Q: The target is E4-ORF1, a Mastadenovirus protein, with this sequence: MAESLYAFIDSPGGIAPVQEGTSNRYTFFCPESFHIPPHGVVLLHLKVSVLVPTGYQGRFMALNDYHARDILTQSDVIFAGRRQELTVLLFNHTDRFLYVRKGHPVGTLLLERVIFPSVKIATLV

The starting design is a 73-residue minibinder: GKLISREQARRYIEYLVDSAAEQFKFTPEEKEEVRRELLRALESMKEVNKKVFRSKVYGIVLRHYNRVKRRRQ

Predicted structure:
């Protein structure tokens, strides 16, 4: 049986994520409309938690459209075995108000199999 | 990459600090800590490359957010 990614709607407004086809990518959506002032920052709580199955690890990335796409941060890694609410840190680097609409895609979760091999020191004979 | 003036960067920092403090519920002390580090990072740049500047400010703000979040758990 295939393992499952469990999603929990934590509060009203949370939107169920969508798997992109049959891929390991899952799209998450903005739970409510809001504006980001020029040069502002918002921590957007998606009102959705995930539980990543054992043997897997997630990497959560904000979509580039919002000028908030960032490389890896501590909050980008979603470990298995822990119910974790997803958030997106959005930066508006423009001189204009940025409008983010409810239901608009805001982030992508990549789910990857992970292993924890021990370290062996290679020796040449 | 594109350069921006130090005055534009300083203005960005002030807007960003105000926004972050409101969003993350920083105390006045926590807000000043973030501002100080952001301004110090700007001072350390010989030229203000737009892409490098955005990366630096993102990292600094995120670190302070995580510090405050951990403190309040």

What is the site like?

A: The target's strands carry H39, G40, V41, V42, L43, L89 and F91, a largely hydrophobic set, and its loops add P37, P38, L72, T73, Q74, H93 and D95. All structures and binding effects here are computed, not measured. The starting design, our current lead, has no reliable placement on the target.

Q: How does a binder mutant with L to Q at position 16 and R to L at position 54 fare?

A: L16 sits in helix 1 and R54 in helix 3, both without known partners. The mutant ranks lower. Its placement is also uncertain, so neither replacement can be blamed.

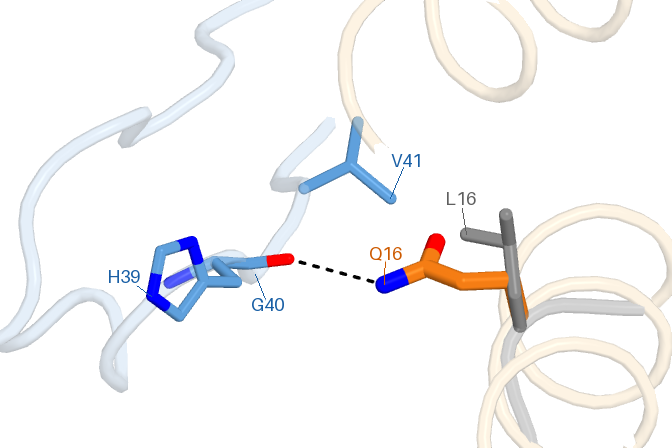
L to Q at position 16 near target H39, G40 and V41, with the old binder overlaid on the new pose (old side chain gray, new orange, target residues blue). Only one of the repeated predictions is pictured each time, with dashes for its possible hydrogen bonds; the text follows the consensus of the predictions, so the two can differ.

Q: What about S to V at position 19?

A: This swaps a small hydroxyl side chain in helix 1 for a branched hydrophobic one. Predicted affinity falls. Valine generally suits helices poorly, but there are no trustworthy contacts to explain the result.

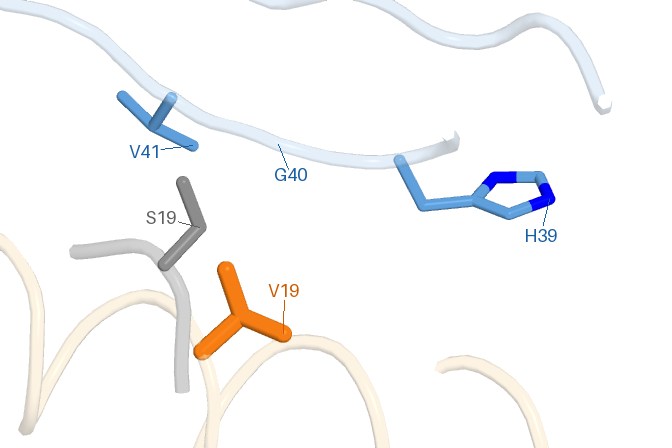
S to V at position 19, beside target H39, G40 and V41.

Q: And S to Y at position 19?

A: Tyrosine keeps a hydroxyl but adds a ring. Computed binding goes down, with the pose still unsettled. Both replacements are larger than serine, so room here may be limited.

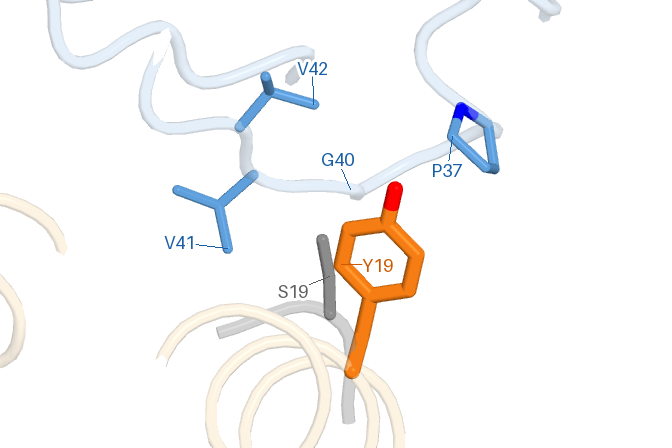
S to Y at position 19, with target P37, G40, V41 and V42.

Q: What does Q to I at position 23 do?

A: It removes a polar amide from helix 1. The replacement is computed to be unfavorable, and no dependable structure shows why.

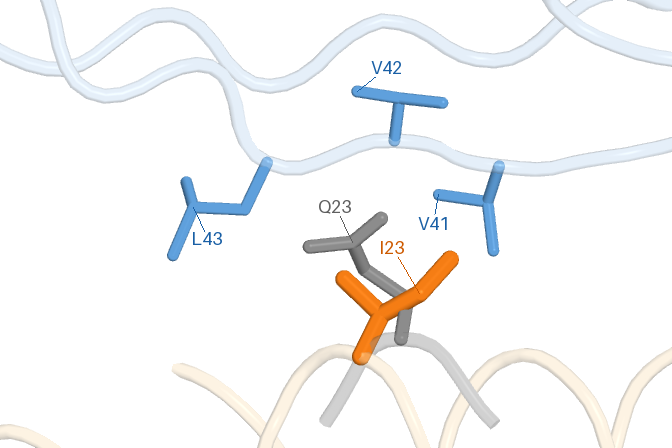
Q to I at position 23, near target V41, V42 and L43.

Q: Suppose F to R at position 24 comes with Y to R at position 58?

A: Aromatic residues in helices 1 and 3 both become positively charged. This mutant ranks lower. Its docking is unresolved, and the two effects cannot be separated.

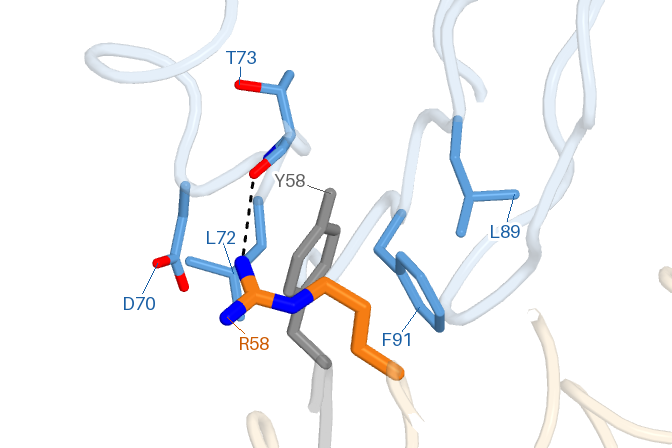
Y to R at position 58, among target L72, T73, L89 and F91.

Q: How about Q to L at position 23?

A: Leucine is hydrophobic like isoleucine but more at home in a helix. Predicted affinity falls, again without a clear pose, which suggests that helix preference alone does not explain the isoleucine result.

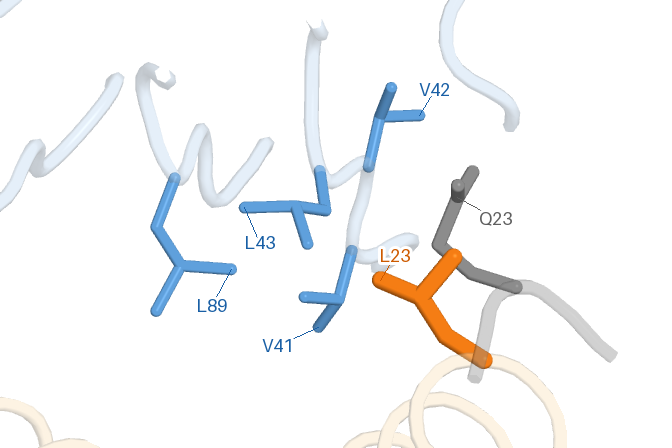
Q to L at position 23, near target V41, V42, L43 and L89.

Q: What of F to Y at position 24 with Y to F at position 58?

A: Both rings remain, one gaining a hydroxyl and the other losing it. Computed binding goes down. The placement is too uncertain to offer a reason.

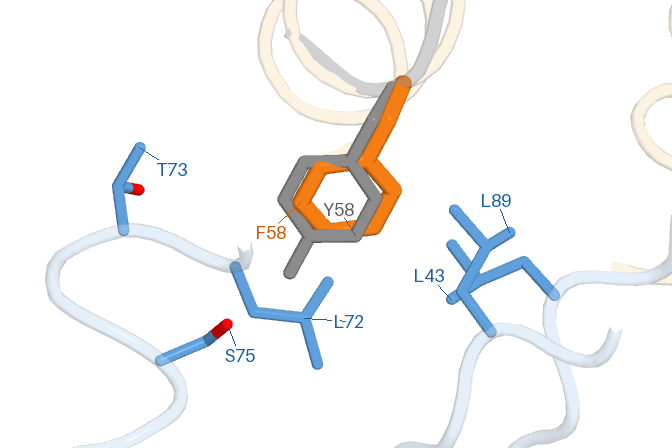
Y to F at position 58 near target L43, L72, T73 and L89, with the old binder overlaid on the new pose.

Q: And R to A at position 54?

A: A long, charged side chain in helix 3 shrinks to a methyl group. The ranking hardly moves and no clear pose emerges, so the starting design remains the current lead.

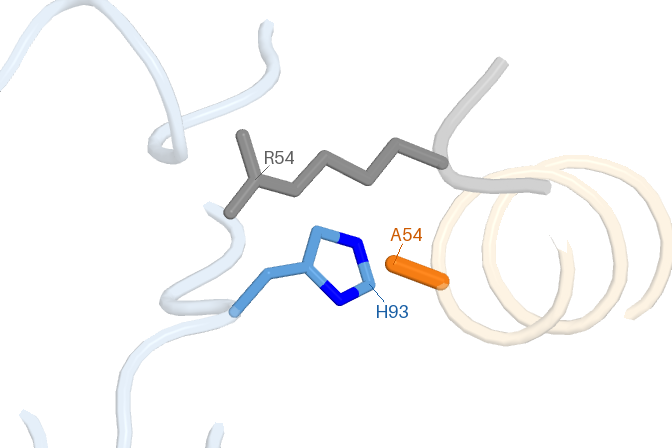
R to A at position 54, beside target H93.

Q: What happens with Y to E at position 12?

A: A helix 1 ring with no assignable contacts becomes an acid. Predicted affinity rises sharply, and this mutant becomes the current lead. The binder now has a credible pose, with E12 resting against target H39. A flexible carboxylate may suit that histidine's surroundings better than a bulky ring does, though no salt bridge is seen.

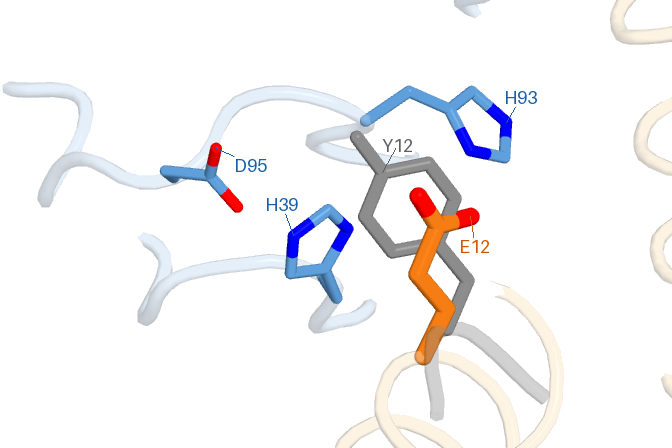
Y to E at position 12, with target H39, H93 and D95.

Q: What does Q to Y at position 23 do to this lead?

A: Q23 lies against target V42. The mutant ranks far lower, and the reliable pose is lost. Since isoleucine and leucine also fare poorly in the starting design, this position may disfavor bulky or hydrophobic side chains.

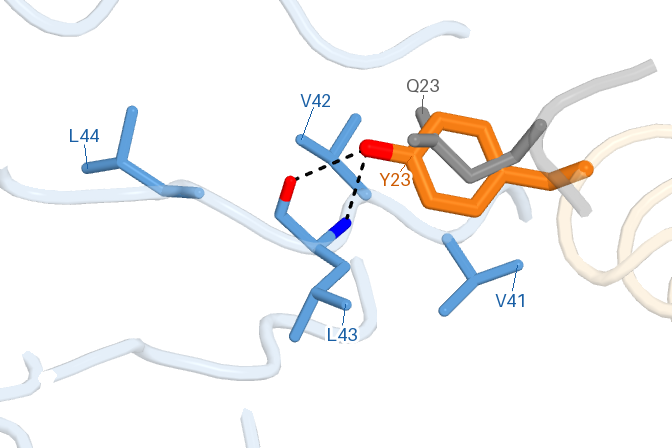
Q to Y at position 23, along target V41, V42, L43 and L44.

Q: How about Q to R at position 8 with Y to A at position 15?

A: In helix 1, Q8 only grazes target H39 and D95, while Y15 leans on H39. Computed binding goes up, and both replacements enter the current lead. R8 forms a salt bridge with target D95, and A15 just brushes target P38 and H39. The charge pairing is a plausible cause, but removing the ring may also contribute.

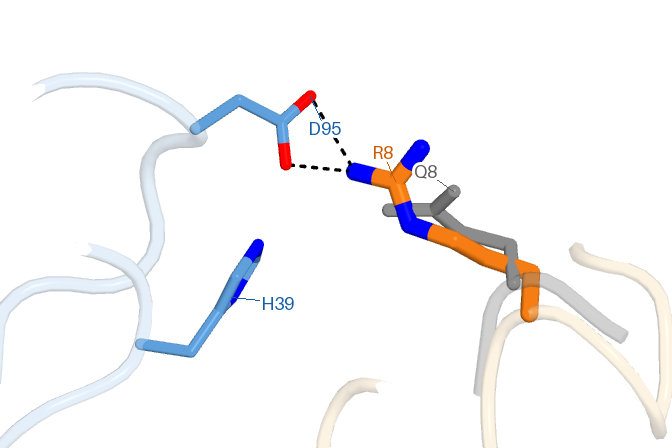
Q to R at position 8, near target H39 and D95.

Q: And going back, E to Y at position 12?

A: E12 rests on target H39. Predicted affinity falls steeply, so glutamate stays. Yet Y12 touches target H39 and H93 and hydrogen bonds to H93, while binder A15 settles against H39. These added contacts do not explain the loss, but the preference for glutamate holds in both directions.

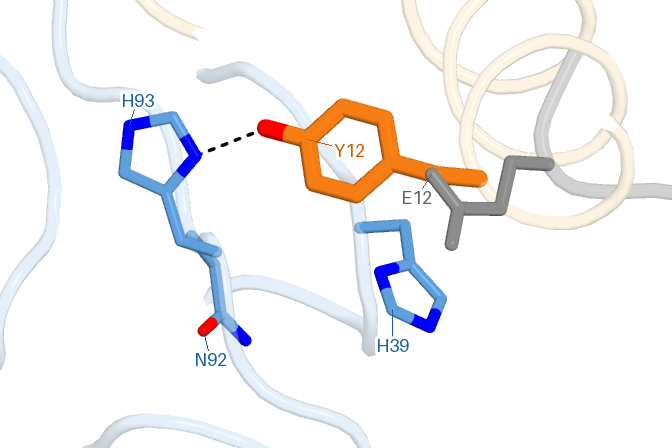
E to Y at position 12, with target H39, N92 and H93.

Q: What about R to E at position 8 with L to T at position 16?

A: R8 pairs with target D95, and L16 nestles against target V41 and F91. Together the replacements are predicted to destabilize the complex. E8 puts a negative charge near D95, and T16 trades the hydrophobic contacts for a hydrogen bond to the backbone of target H39. Repulsion, lost packing or both could be responsible.

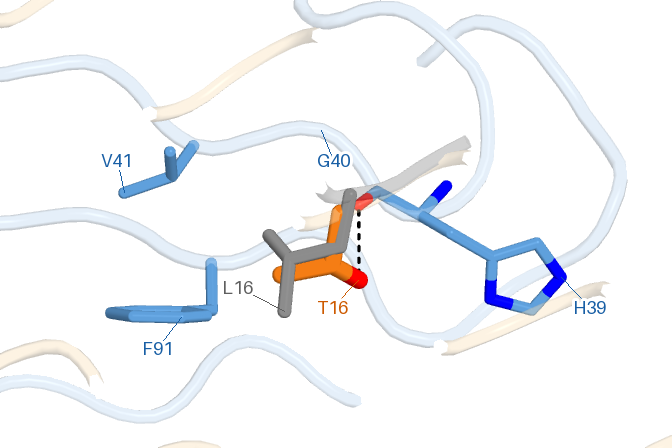
L to T at position 16, among target H39, G40, V41 and F91.

Q: And L to N at position 16, alone?

A: Here only the leucine touching target V41 and F91 changes. Computed binding goes down a long way, and the binder can no longer be placed reliably. A short polar amide is probably a poor partner for those nonpolar side chains.

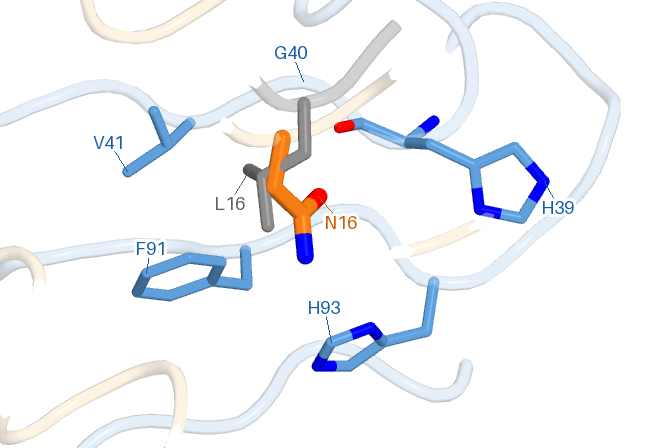
L to N at position 16, near target H39, V41, F91 and H93.

Q: What does Y to R at position 58 do by itself?

A: From helix 3, Y58 contacts target F91 and hydrogen bonds to the backbone of target T73. The replacement is computed to be favorable and joins the current lead. R58 keeps the F91 contact and also lies against target H93, hydrogen bonding to it. Arginine's long stem and polar tip may serve both neighbors. The earlier, lower-ranked mutant with this replacement also changes position 24 and is built on the starting design, so context appears to matter.

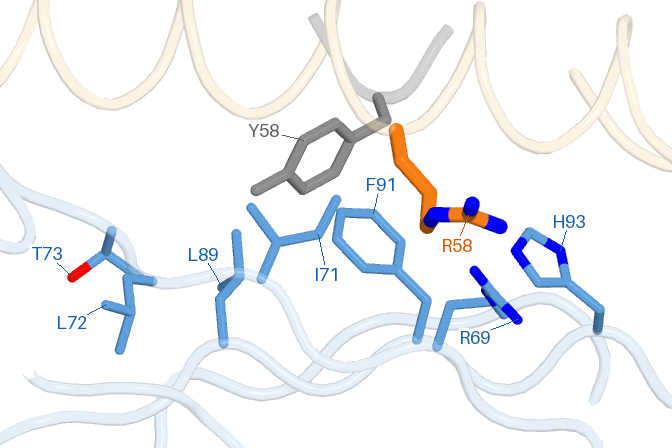
Y to R at position 58, with target T73, L89, F91 and H93.

Q: How does L to V at position 62 fare?

A: L62, in helix 3, sits against target T73. Predicted affinity is essentially unchanged, and the current lead keeps leucine. V62 meets target Q74 and F91 instead, perhaps an even exchange.

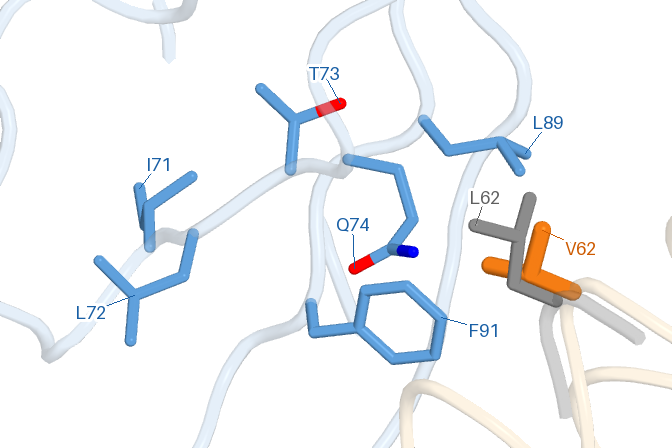
L to V at position 62, near target T73, Q74, L89 and F91.

Q: And R to L at position 58?

A: R58 touches target F91 and H93, with a hydrogen bond to the histidine. The mutant ranks lower. L58 retains only F91, supporting the idea that reaching H93 is what arginine adds.

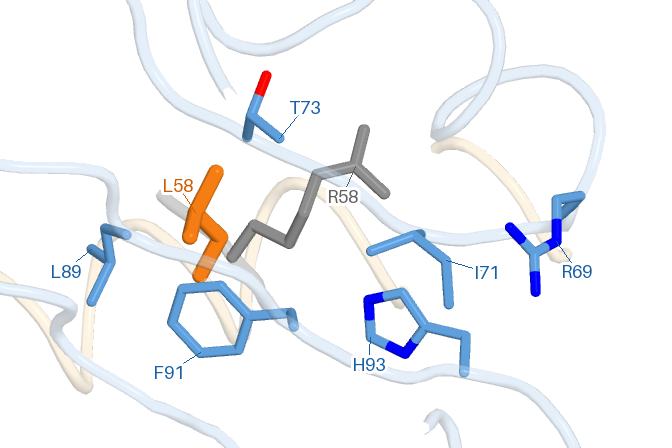
R to L at position 58, with target T73, L89, F91 and H93.

Q: What of L to M at position 16 with N to K at position 66?

A: L16 contacts target V41 and F91, and its backbone hydrogen bonds to that of target H39. N66, in helix 3, skims target T73 and Q74. Computed binding holds about level, and neither replacement is kept. M16 preserves leucine's contacts and adds target G40, K66 only grazes Q74, and binder R54 loses its hydrogen bond to the backbone of target H93. Methionine seems an adequate hydrophobic substitute, although opposing effects could cancel.

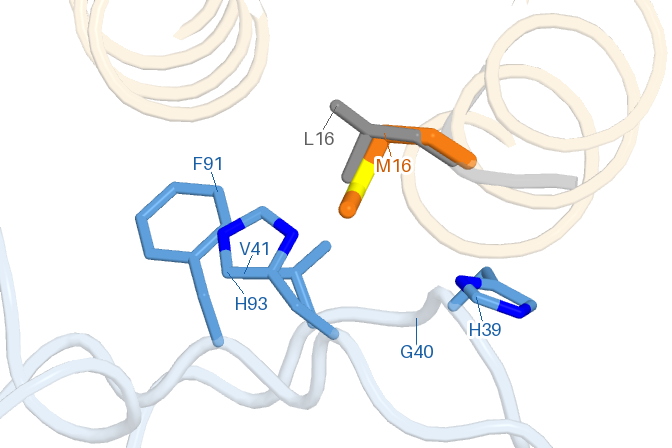
L to M at position 16, among target H39, G40, V41 and F91.

Q: What about Q to S at position 23 with L to V at position 62?

A: Q23 lies along target V42 and L43, and L62 meets target T73. The mutant ranks about the same, leaving the current lead in place. S23 hydrogen bonds to the backbone of L43, V62 touches target F91, and binder F24 gains contact with L43. Since V62 alone changes little, a small polar residue appears acceptable at position 23.

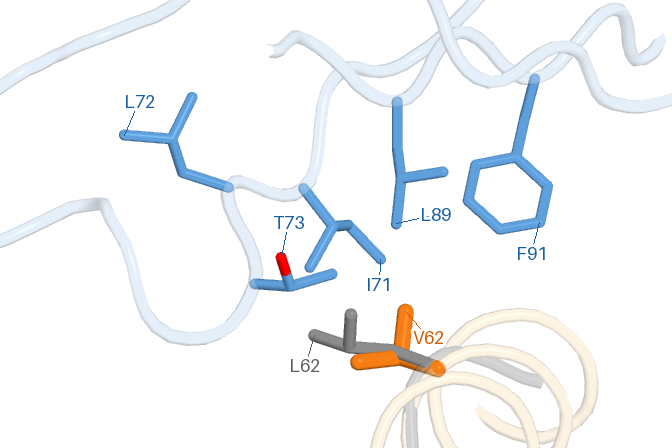
L to V at position 62, beside target L72, T73, L89 and F91.

Q: Which design ranks highest overall?

A: It carries Q to R at position 8, Y to E at position 12, Y to A at position 15 and Y to R at position 58. It ranks far higher than the start and has a confidently predicted interface. Its sequence is: GKLISRERARREIEALVDSAAEQFKFTPEEKEEVRRELLRALESMKEVNKKVFRSKVRGIVLRHYNRVKRRRQ

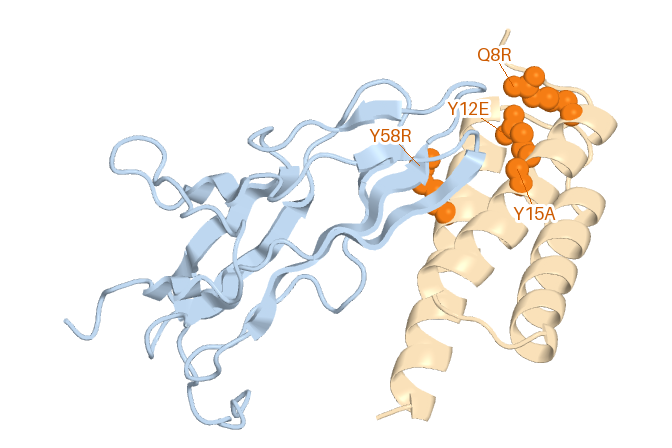
The final complex, with the target pale blue, the binder pale orange and the side chains that differ from the start as orange spheres.

Q: So what does this target want from a binder?

A: The predictions favor a hydrophobic center with a polar rim. In the center, binder L16 covers target V41 and F91, and methionine appears tolerated in its place. Binder F24 meets target V41 and L89, binder V61 meets target F91, and binder Y65 meets target L43, though no mutant isolates these three.

At the rim, the clearest preference is for glutamate over tyrosine at position 12, beside target H39. Arginine is favored at position 58, spanning target F91 and H93. Arginine also seems to suit position 8, opposite target D95, though its gain comes together with alanine at position 15. Position 62 accepts leucine or valine.

The predictions disfavor polar side chains at position 16, bulky or hydrophobic ones at position 23, and probably an acid facing target D95. Position 19, against target G40, seems best left small, although that evidence comes from designs with uncertain poses.